Binding this site on a bacterial DUF2442 domain-containing protein posed a problem of mixed chemistry. Aromatic and aliphatic side chains lay among charged groups and exposed backbone, so an antibody Fv had to cover the greasy surfaces without leaving polar atoms buried and unpaired. All structures and changes in binding described here were computed, and none was measured.

Target sequence: MNTLISAEAKAQEVKITNEDLIVTLIDSREIKIPLVWFPKLFHATKAQRKKFRFIGNGIGIHWPSIDEDLSVPALLRI

Starting Fv: VH: QVQLVQSGAEVKKPGSSVKVSCKASGGTFSRNIISWVRQAPGQGLEYLGEVAVPSGILNYNKKFKGRVTITADKSTSTAYMELSSLRSEDTAVYYCARISPGDSYSNFFILYWGQGTMVTVSS VL: DVVMTQSPLSLPVTLGQPASISCRSSQSFQYSFLLKLFNWFQQRPGQSPRRLIYKVSNRFSGVPDRFSGSGSGTDFTLKISRVEAEDVGVYYCMQSFQQPLTFGQGTKLEIK

Co-folded model of the target and the binder:
Amino acid sequence: MNTLISAEAKAQEVKITNEDLIVTLIDSREIKIPLVWFPKLFHATKAQRKKFRFIGNGIGIHWPSIDEDLSVPALLRI
Amino acid sequence: QVQLVQSGAEVKKPGSSVKVSCKASGGTFSRNIISWVRQAPGQGLEYLGEVAVPSGILNYNKKFKGRVTITADKSTSTAYMELSSLRSEDTAVYYCARISPGDSYSNFFILYWGQGTMVTVSS
Amino acid sequence: DVVMTQSPLSLPVTLGQPASISCRSSQSFQYSFLLKLFNWFQQRPGQSPRRLIYKVSNRFSGVPDRFSGSGSGTDFTLKISRVEAEDVGVYYCMQSFQQPLTFGQGTKLEIK
């Protein structure tokens, strides 16, 4: 079943631990992805990781200081 | 280095099922997405669905209404696509395609295509 | 579903002349990070498709520099500056930002 991905694939919250990128979707589902899969985030400082903003009401997440962009719909494919 | 080798051509009757295999060599199969795309004779490319090998997450094109089943076996580096309730319009070449994240899972590209498997559905 | 519309569908070209293929998306790639999810493929006669251009304008390794891509928003273009015999085949655009993945109808390039 894949009916909720395109219309609901927007982030409302992001948390980064030492091991994981955790994205909370607008429907409250959480996606937990190994941080090592995102080298720019993995090697970033805690301050750099906290400096992000949502794009397109949560379709994208941008970290200006490390020039990293994530597509939330693409994240749902992994 | 990286190759995708698919199972051989098949001739099937309407109402039956076909299962096509896609064996990956080289690279890191466990980091890939394996997508399935078909091409009817003289026609364009049509996406069937995919499996994300790392997570096991499946995505299916709803056009096929549950007739497509996709699996992956990490131990043999092989993905499978099964199409059930075959009809004559399912006659096509079926391709697997290997999507690799490259340097980061923020970038996804179809890097390699299998050689294709001809499936002919006729009475 | 995102509809990808190619134009023209048939493209006869004289050897050595330029060729241009358009692809229009029913939904906008309005953010630069979405451009990573737009691709071109080439399928030569009797062969599997092969990667040609990714992220709108970047050639994959082994693709001649006579191929170039451009575009943004809903409108994308593939150009071949001087068509050669080995360029015969069908060219497809593809989007992967929204499930299901969708392709353009294909543009068949032939030498006239």

Residues were numbered sequentially along each chain, without an antibody numbering scheme. Each trial was compared with the parent sequence, meaning the best design up to that point.

Trial 1 made light Y31N in CDR-L1, where the tyrosine rested against target I55 and G56. Predicted binding was reduced. The variant could not be placed reliably on the target, so its contacts were unknown. A glycine leaves backbone open for a flat ring to cover, and the small, polar asparagine probably could not do that job.

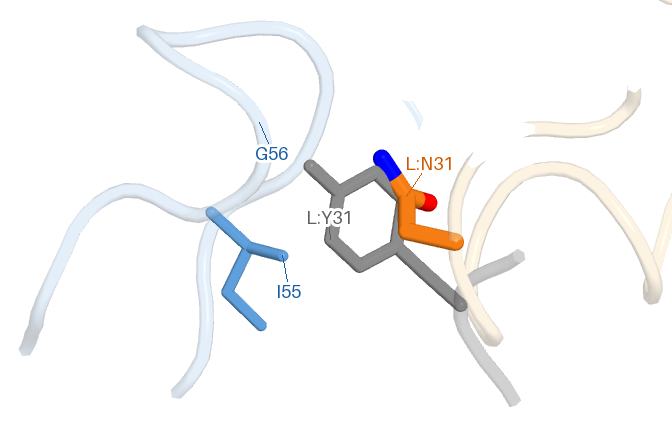
Light Y31N beside target I55 and G56, with the old side chain in gray, the new one in orange and target residues in blue. These views use one predicted model apiece and draw its polar contacts as dashes; only those that persist from model to model count as bonds in the text.

Trial 2 introduced light Q98L in CDR-L3, replacing a glutamine that had no consistent contact with the target. The variant ranked about level with the parent sequence, which was retained. Leucine found no steady partner either, suggesting that its added hydrophobicity went unused in this design.

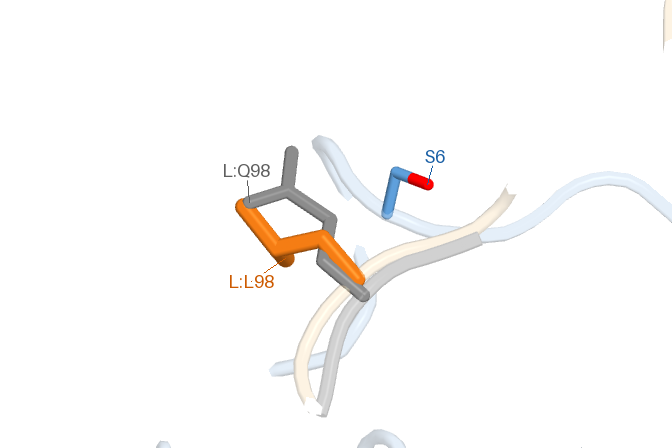
Light Q98L, shown with target S6.

In trial 3, heavy Y105F removed the hydroxyl from a CDR-H3 tyrosine that lay against target W37, F38 and I78 and formed a backbone-to-backbone hydrogen bond with W37. Predicted binding was essentially unchanged, and tyrosine stayed. Phenylalanine preserved all of these interactions, while heavy F108 picked up a contact with target A74. The ring and main chain apparently did the work here, with little help from the hydroxyl.

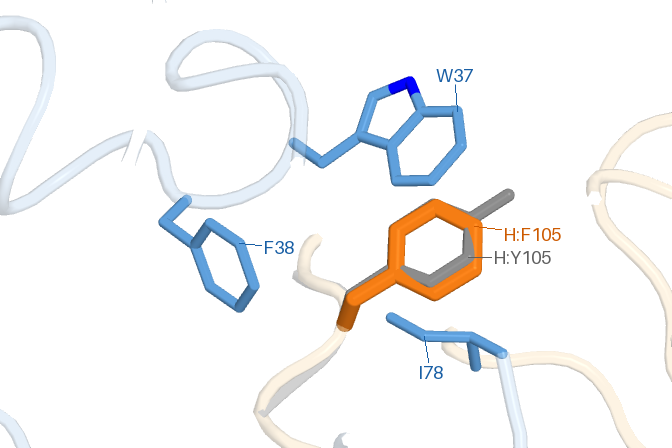
Heavy Y105F with target W37, F38 and I78.

Trial 4 tested heavy S55I in CDR-H2, where serine was hydrogen-bonded to the backbone of target I78. This mutation was expected to hurt. No dependable bound structure emerged, but isoleucine has no hydroxyl to make that bond, and its branched bulk may also have fitted poorly so close to the target's main chain.

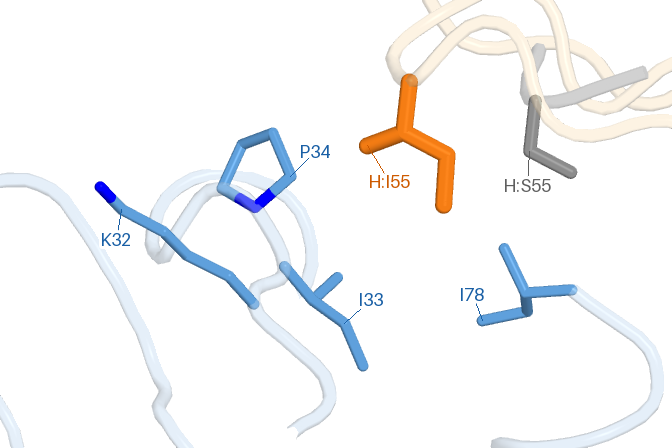
Heavy S55I with target K32, I33, P34 and I78.

Trial 5, heavy A52L, enlarged an alanine in the same loop that touched target I78. The variant ranked lower, and its position on the target was uncertain. Leucine suits isoleucine chemically, but where a methyl group already reaches its partner, there may be no room for more.

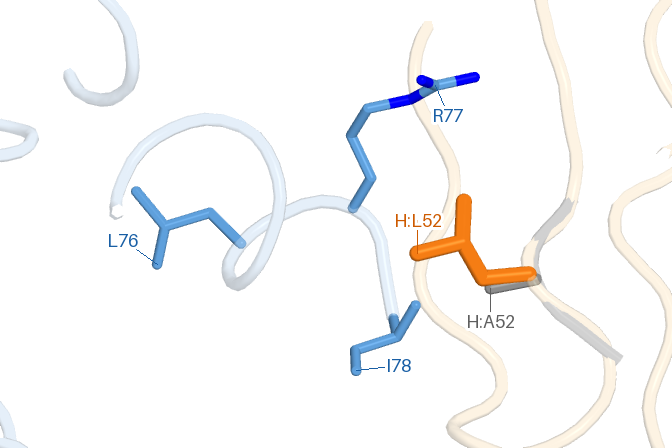
Heavy A52L laid onto the pose of the parent sequence, with target L76, R77 and I78.

In trial 6, heavy E50D shortened the CDR-H2 glutamate that formed a salt bridge with target R77. Predicted binding fell. The modelled complex was too uncertain to show what aspartate did. Because the mutation kept the charge and removed only a methylene, a likely explanation was that the carboxylate no longer reached the arginine well.

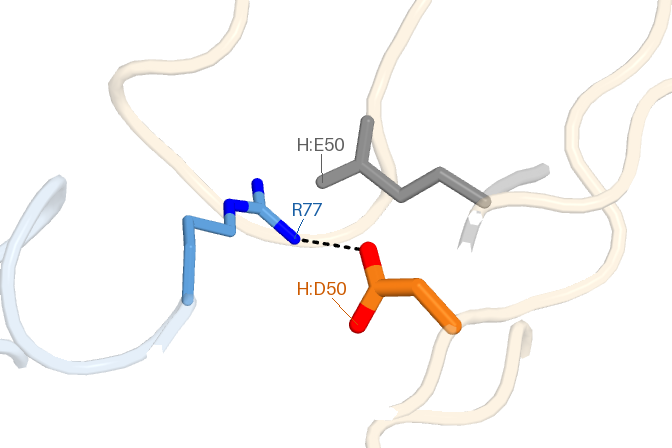
Heavy E50D and target R77.

Trial 7 changed that same partner of target R77 through heavy E50Q, which kept the length and removed the charge. It ranked below the parent sequence, again without a trustworthy bound arrangement. Glutamine can accept a hydrogen bond from arginine but cannot form a salt bridge. Read together, the two mutations suggested that this position needed both charge and reach.

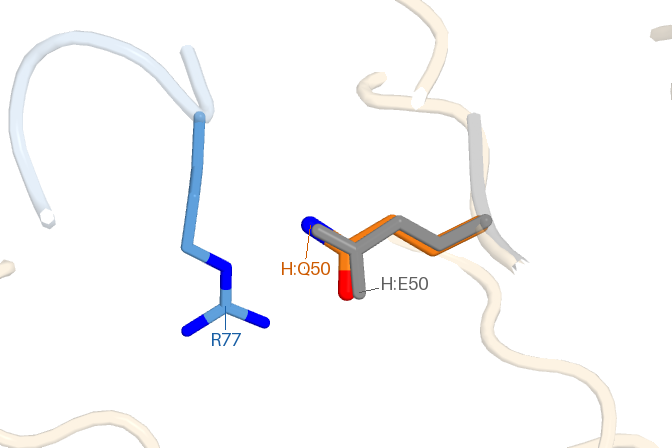
Heavy E50Q superimposed on the pose of the parent sequence, with target R77.

Trial 8 made heavy A52Y, putting an aromatic ring where alanine had met target I78. Predicted binding was reduced, and the new contacts could not be assigned with confidence. An aliphatic and an aromatic replacement had now fared alike, which pointed to size as their shared problem. The starting Fv remained the parent sequence.

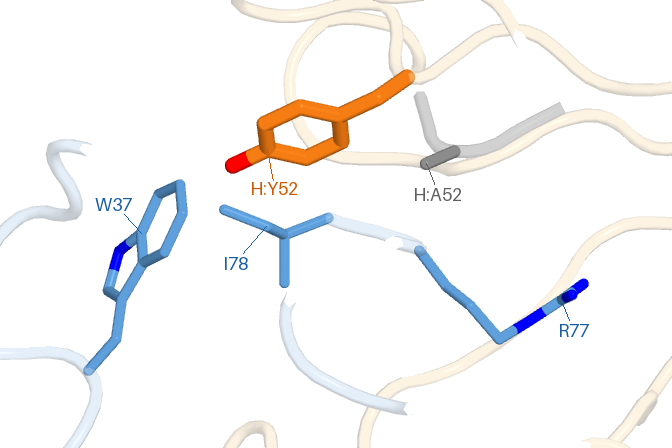
Heavy A52Y with target W37, R77 and I78.

Trial 9 introduced heavy F108L in CDR-H3, where phenylalanine leaned on target I78. The variant ranked higher and became the parent sequence. Leucine touched the same isoleucine, so the contacts alone did not explain the gain. A smaller, more flexible hydrophobic side chain may have settled more comfortably there than a rigid ring.

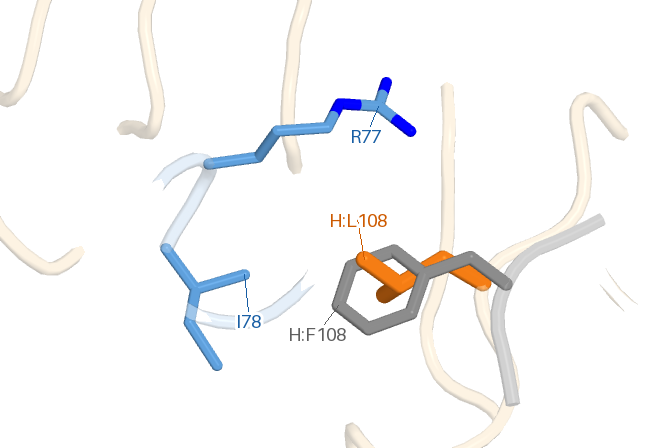
Heavy F108L with target R77 and I78.

In trial 10, light L37F replaced a CDR-L1 leucine that only grazed target S71 and A74. Predicted binding improved, and the mutation was carried forward alongside heavy F108L. Phenylalanine made firm contact with both residues, probably because its ring filled space left open by their small side chains. Heavy I33 and light L101 lost their packing against target R77, a cost that the new fit apparently outweighed.

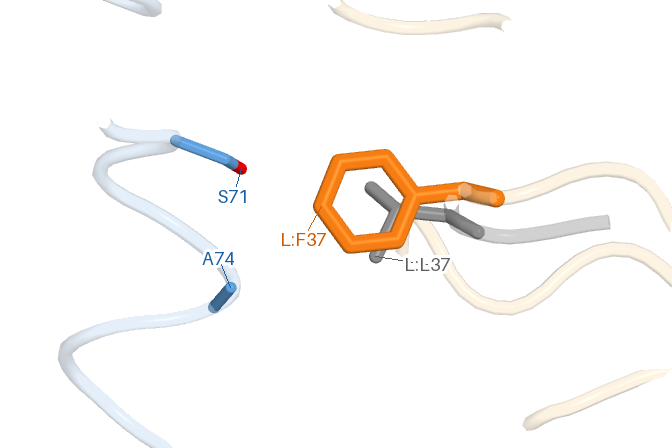
Light L37F with target S71 and A74.

Trial 11 tested light Y31S, exchanging the ring that covered target I55 and G56 for a short polar side chain. The mutation was expected to hurt and was not kept. Serine merely brushed target I55, and other contacts shifted: light F33 traded target I59 for L70, light L34 met target I59, and heavy I33 regained target R77. As with asparagine earlier, the likeliest cause was the loss of a broad surface over this patch.

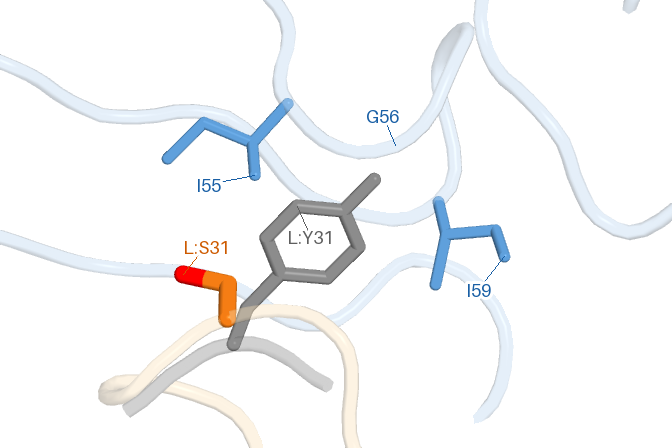
Light Y31S with target I55, G56 and I59.

Trial 12 made light L34M, at a CDR-L1 leucine with no lasting target contact in the parent sequence. This variant ranked higher, so methionine joined the two mutations already retained. It made only glancing contact with target I59. Its longer, unbranched side chain may have reached that hydrophobic surface more easily, although so faint a contact was an incomplete explanation.

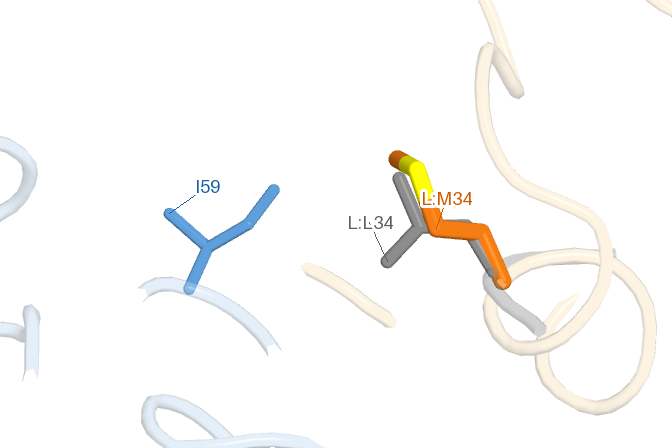
Light L34M and target I59.

In trial 13, heavy S106W replaced a CDR-H3 serine that was hydrogen-bonded to target E68. Predicted binding was greatly reduced. Tryptophan lay against target F38, but the bond to E68 disappeared, as did the backbone hydrogen bond between neighbouring heavy Y105 and target W37. The bulky indole probably displaced the loop, gaining a hydrophobic contact at the expense of main-chain alignment.

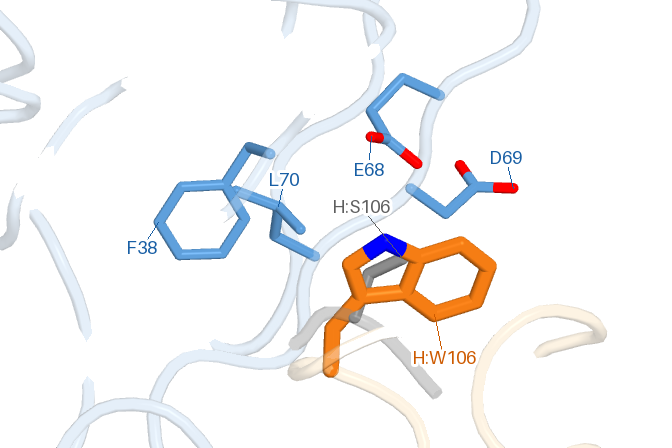
Heavy S106W with target F38, E68, D69 and L70.

Trial 14 introduced heavy I33E in CDR-H1, where isoleucine lightly touched target R77 and I78. The variant ranked far lower, and no reliable binding geometry was obtained. An acid near arginine can look attractive, but target R77 already had heavy E50 as a partner. A second carboxylate may have repelled that glutamate or been costly to bury beside target I78.

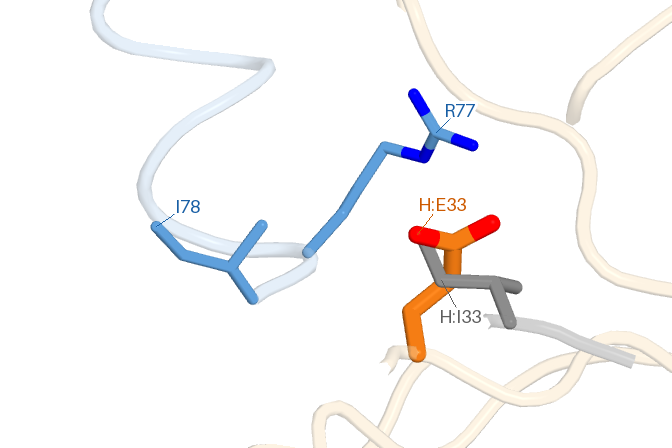
Heavy I33E with target R77 and I78.

Trial 15 applied light Q98L to the parent sequence now carrying heavy F108L and light L34M+L37F, in which the glutamine still lacked a steady target contact. Predicted binding improved, and the mutation was kept. Leucine now nestled against target S6 and P73, light F97 gained contact with target I59, and heavy S106 met target F38. In exchange, light Y31 left target I59, and hydrogen bonds were lost between heavy S106 and target E68 and between the light S96 backbone and target R77. The same mutation had been neutral in trial 2, so the intervening changes presumably positioned CDR-L3 to use a hydrophobic side chain. No variant isolated which of them mattered.

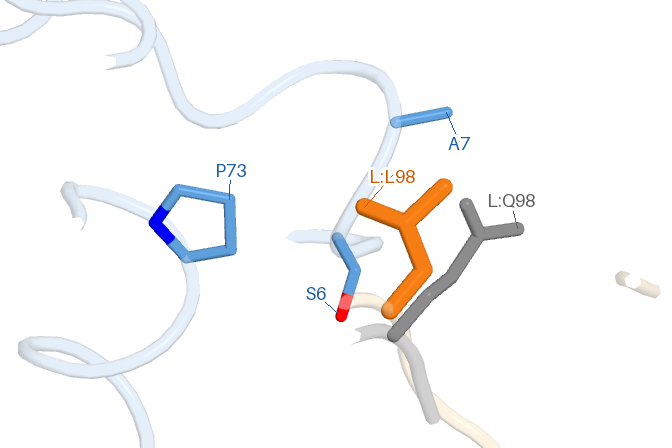
Light Q98L with target S6, A7 and P73.

The best design overall combined heavy F108L with light L34M+L37F+Q98L, and it ranked far higher than the starting Fv, with a confidently predicted interface.

Final Fv: VH: QVQLVQSGAEVKKPGSSVKVSCKASGGTFSRNIISWVRQAPGQGLEYLGEVAVPSGILNYNKKFKGRVTITADKSTSTAYMELSSLRSEDTAVYYCARISPGDSYSNLFILYWGQGTMVTVSS VL: DVVMTQSPLSLPVTLGQPASISCRSSQSFQYSFMLKFFNWFQQRPGQSPRRLIYKVSNRFSGVPDRFSGSGSGTDFTLKISRVEAEDVGVYYCMQSFLQPLTFGQGTKLEIK

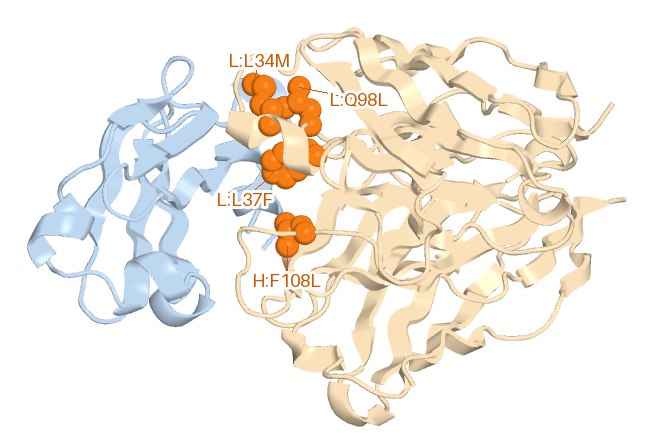
The whole final complex, with the target in pale blue, the binder in pale orange and the side chains that differ from the start as orange spheres.

On the heavy chain, the predictions favored a close fit around target W37, F38, R77 and I78. That meant glutamate at heavy 50 for the salt bridge, serine at heavy 55 for the bond to the target's backbone, and an aromatic ring at heavy 105, either tyrosine or phenylalanine, with its main chain paired to target W37. Small residues were preferred at heavy 52 and 106, and leucine over phenylalanine at heavy 108. Heavy P54 and I57 also touched target W37 and M1, respectively, but were never varied.

On the light chain, the predictions favored hydrophobic coverage: tyrosine at light 31 over target I55 and G56, methionine at light 34 near target I59, phenylalanine at light 37 against target S71 and A74, and, with the other retained mutations present, leucine at light 98 against target S6 and P73. The packing of light F33 and F97, and the hydrogen bonds from light K36 to target D69 and light Q99 to target S6, completed this face, though no alternatives were tested. The changes predicted to be worth avoiding were shortening or neutralizing heavy E50, adding bulk at heavy 52, 55 or 106, placing an acid at heavy 33, and trading the ring at light 31 for a small polar side chain.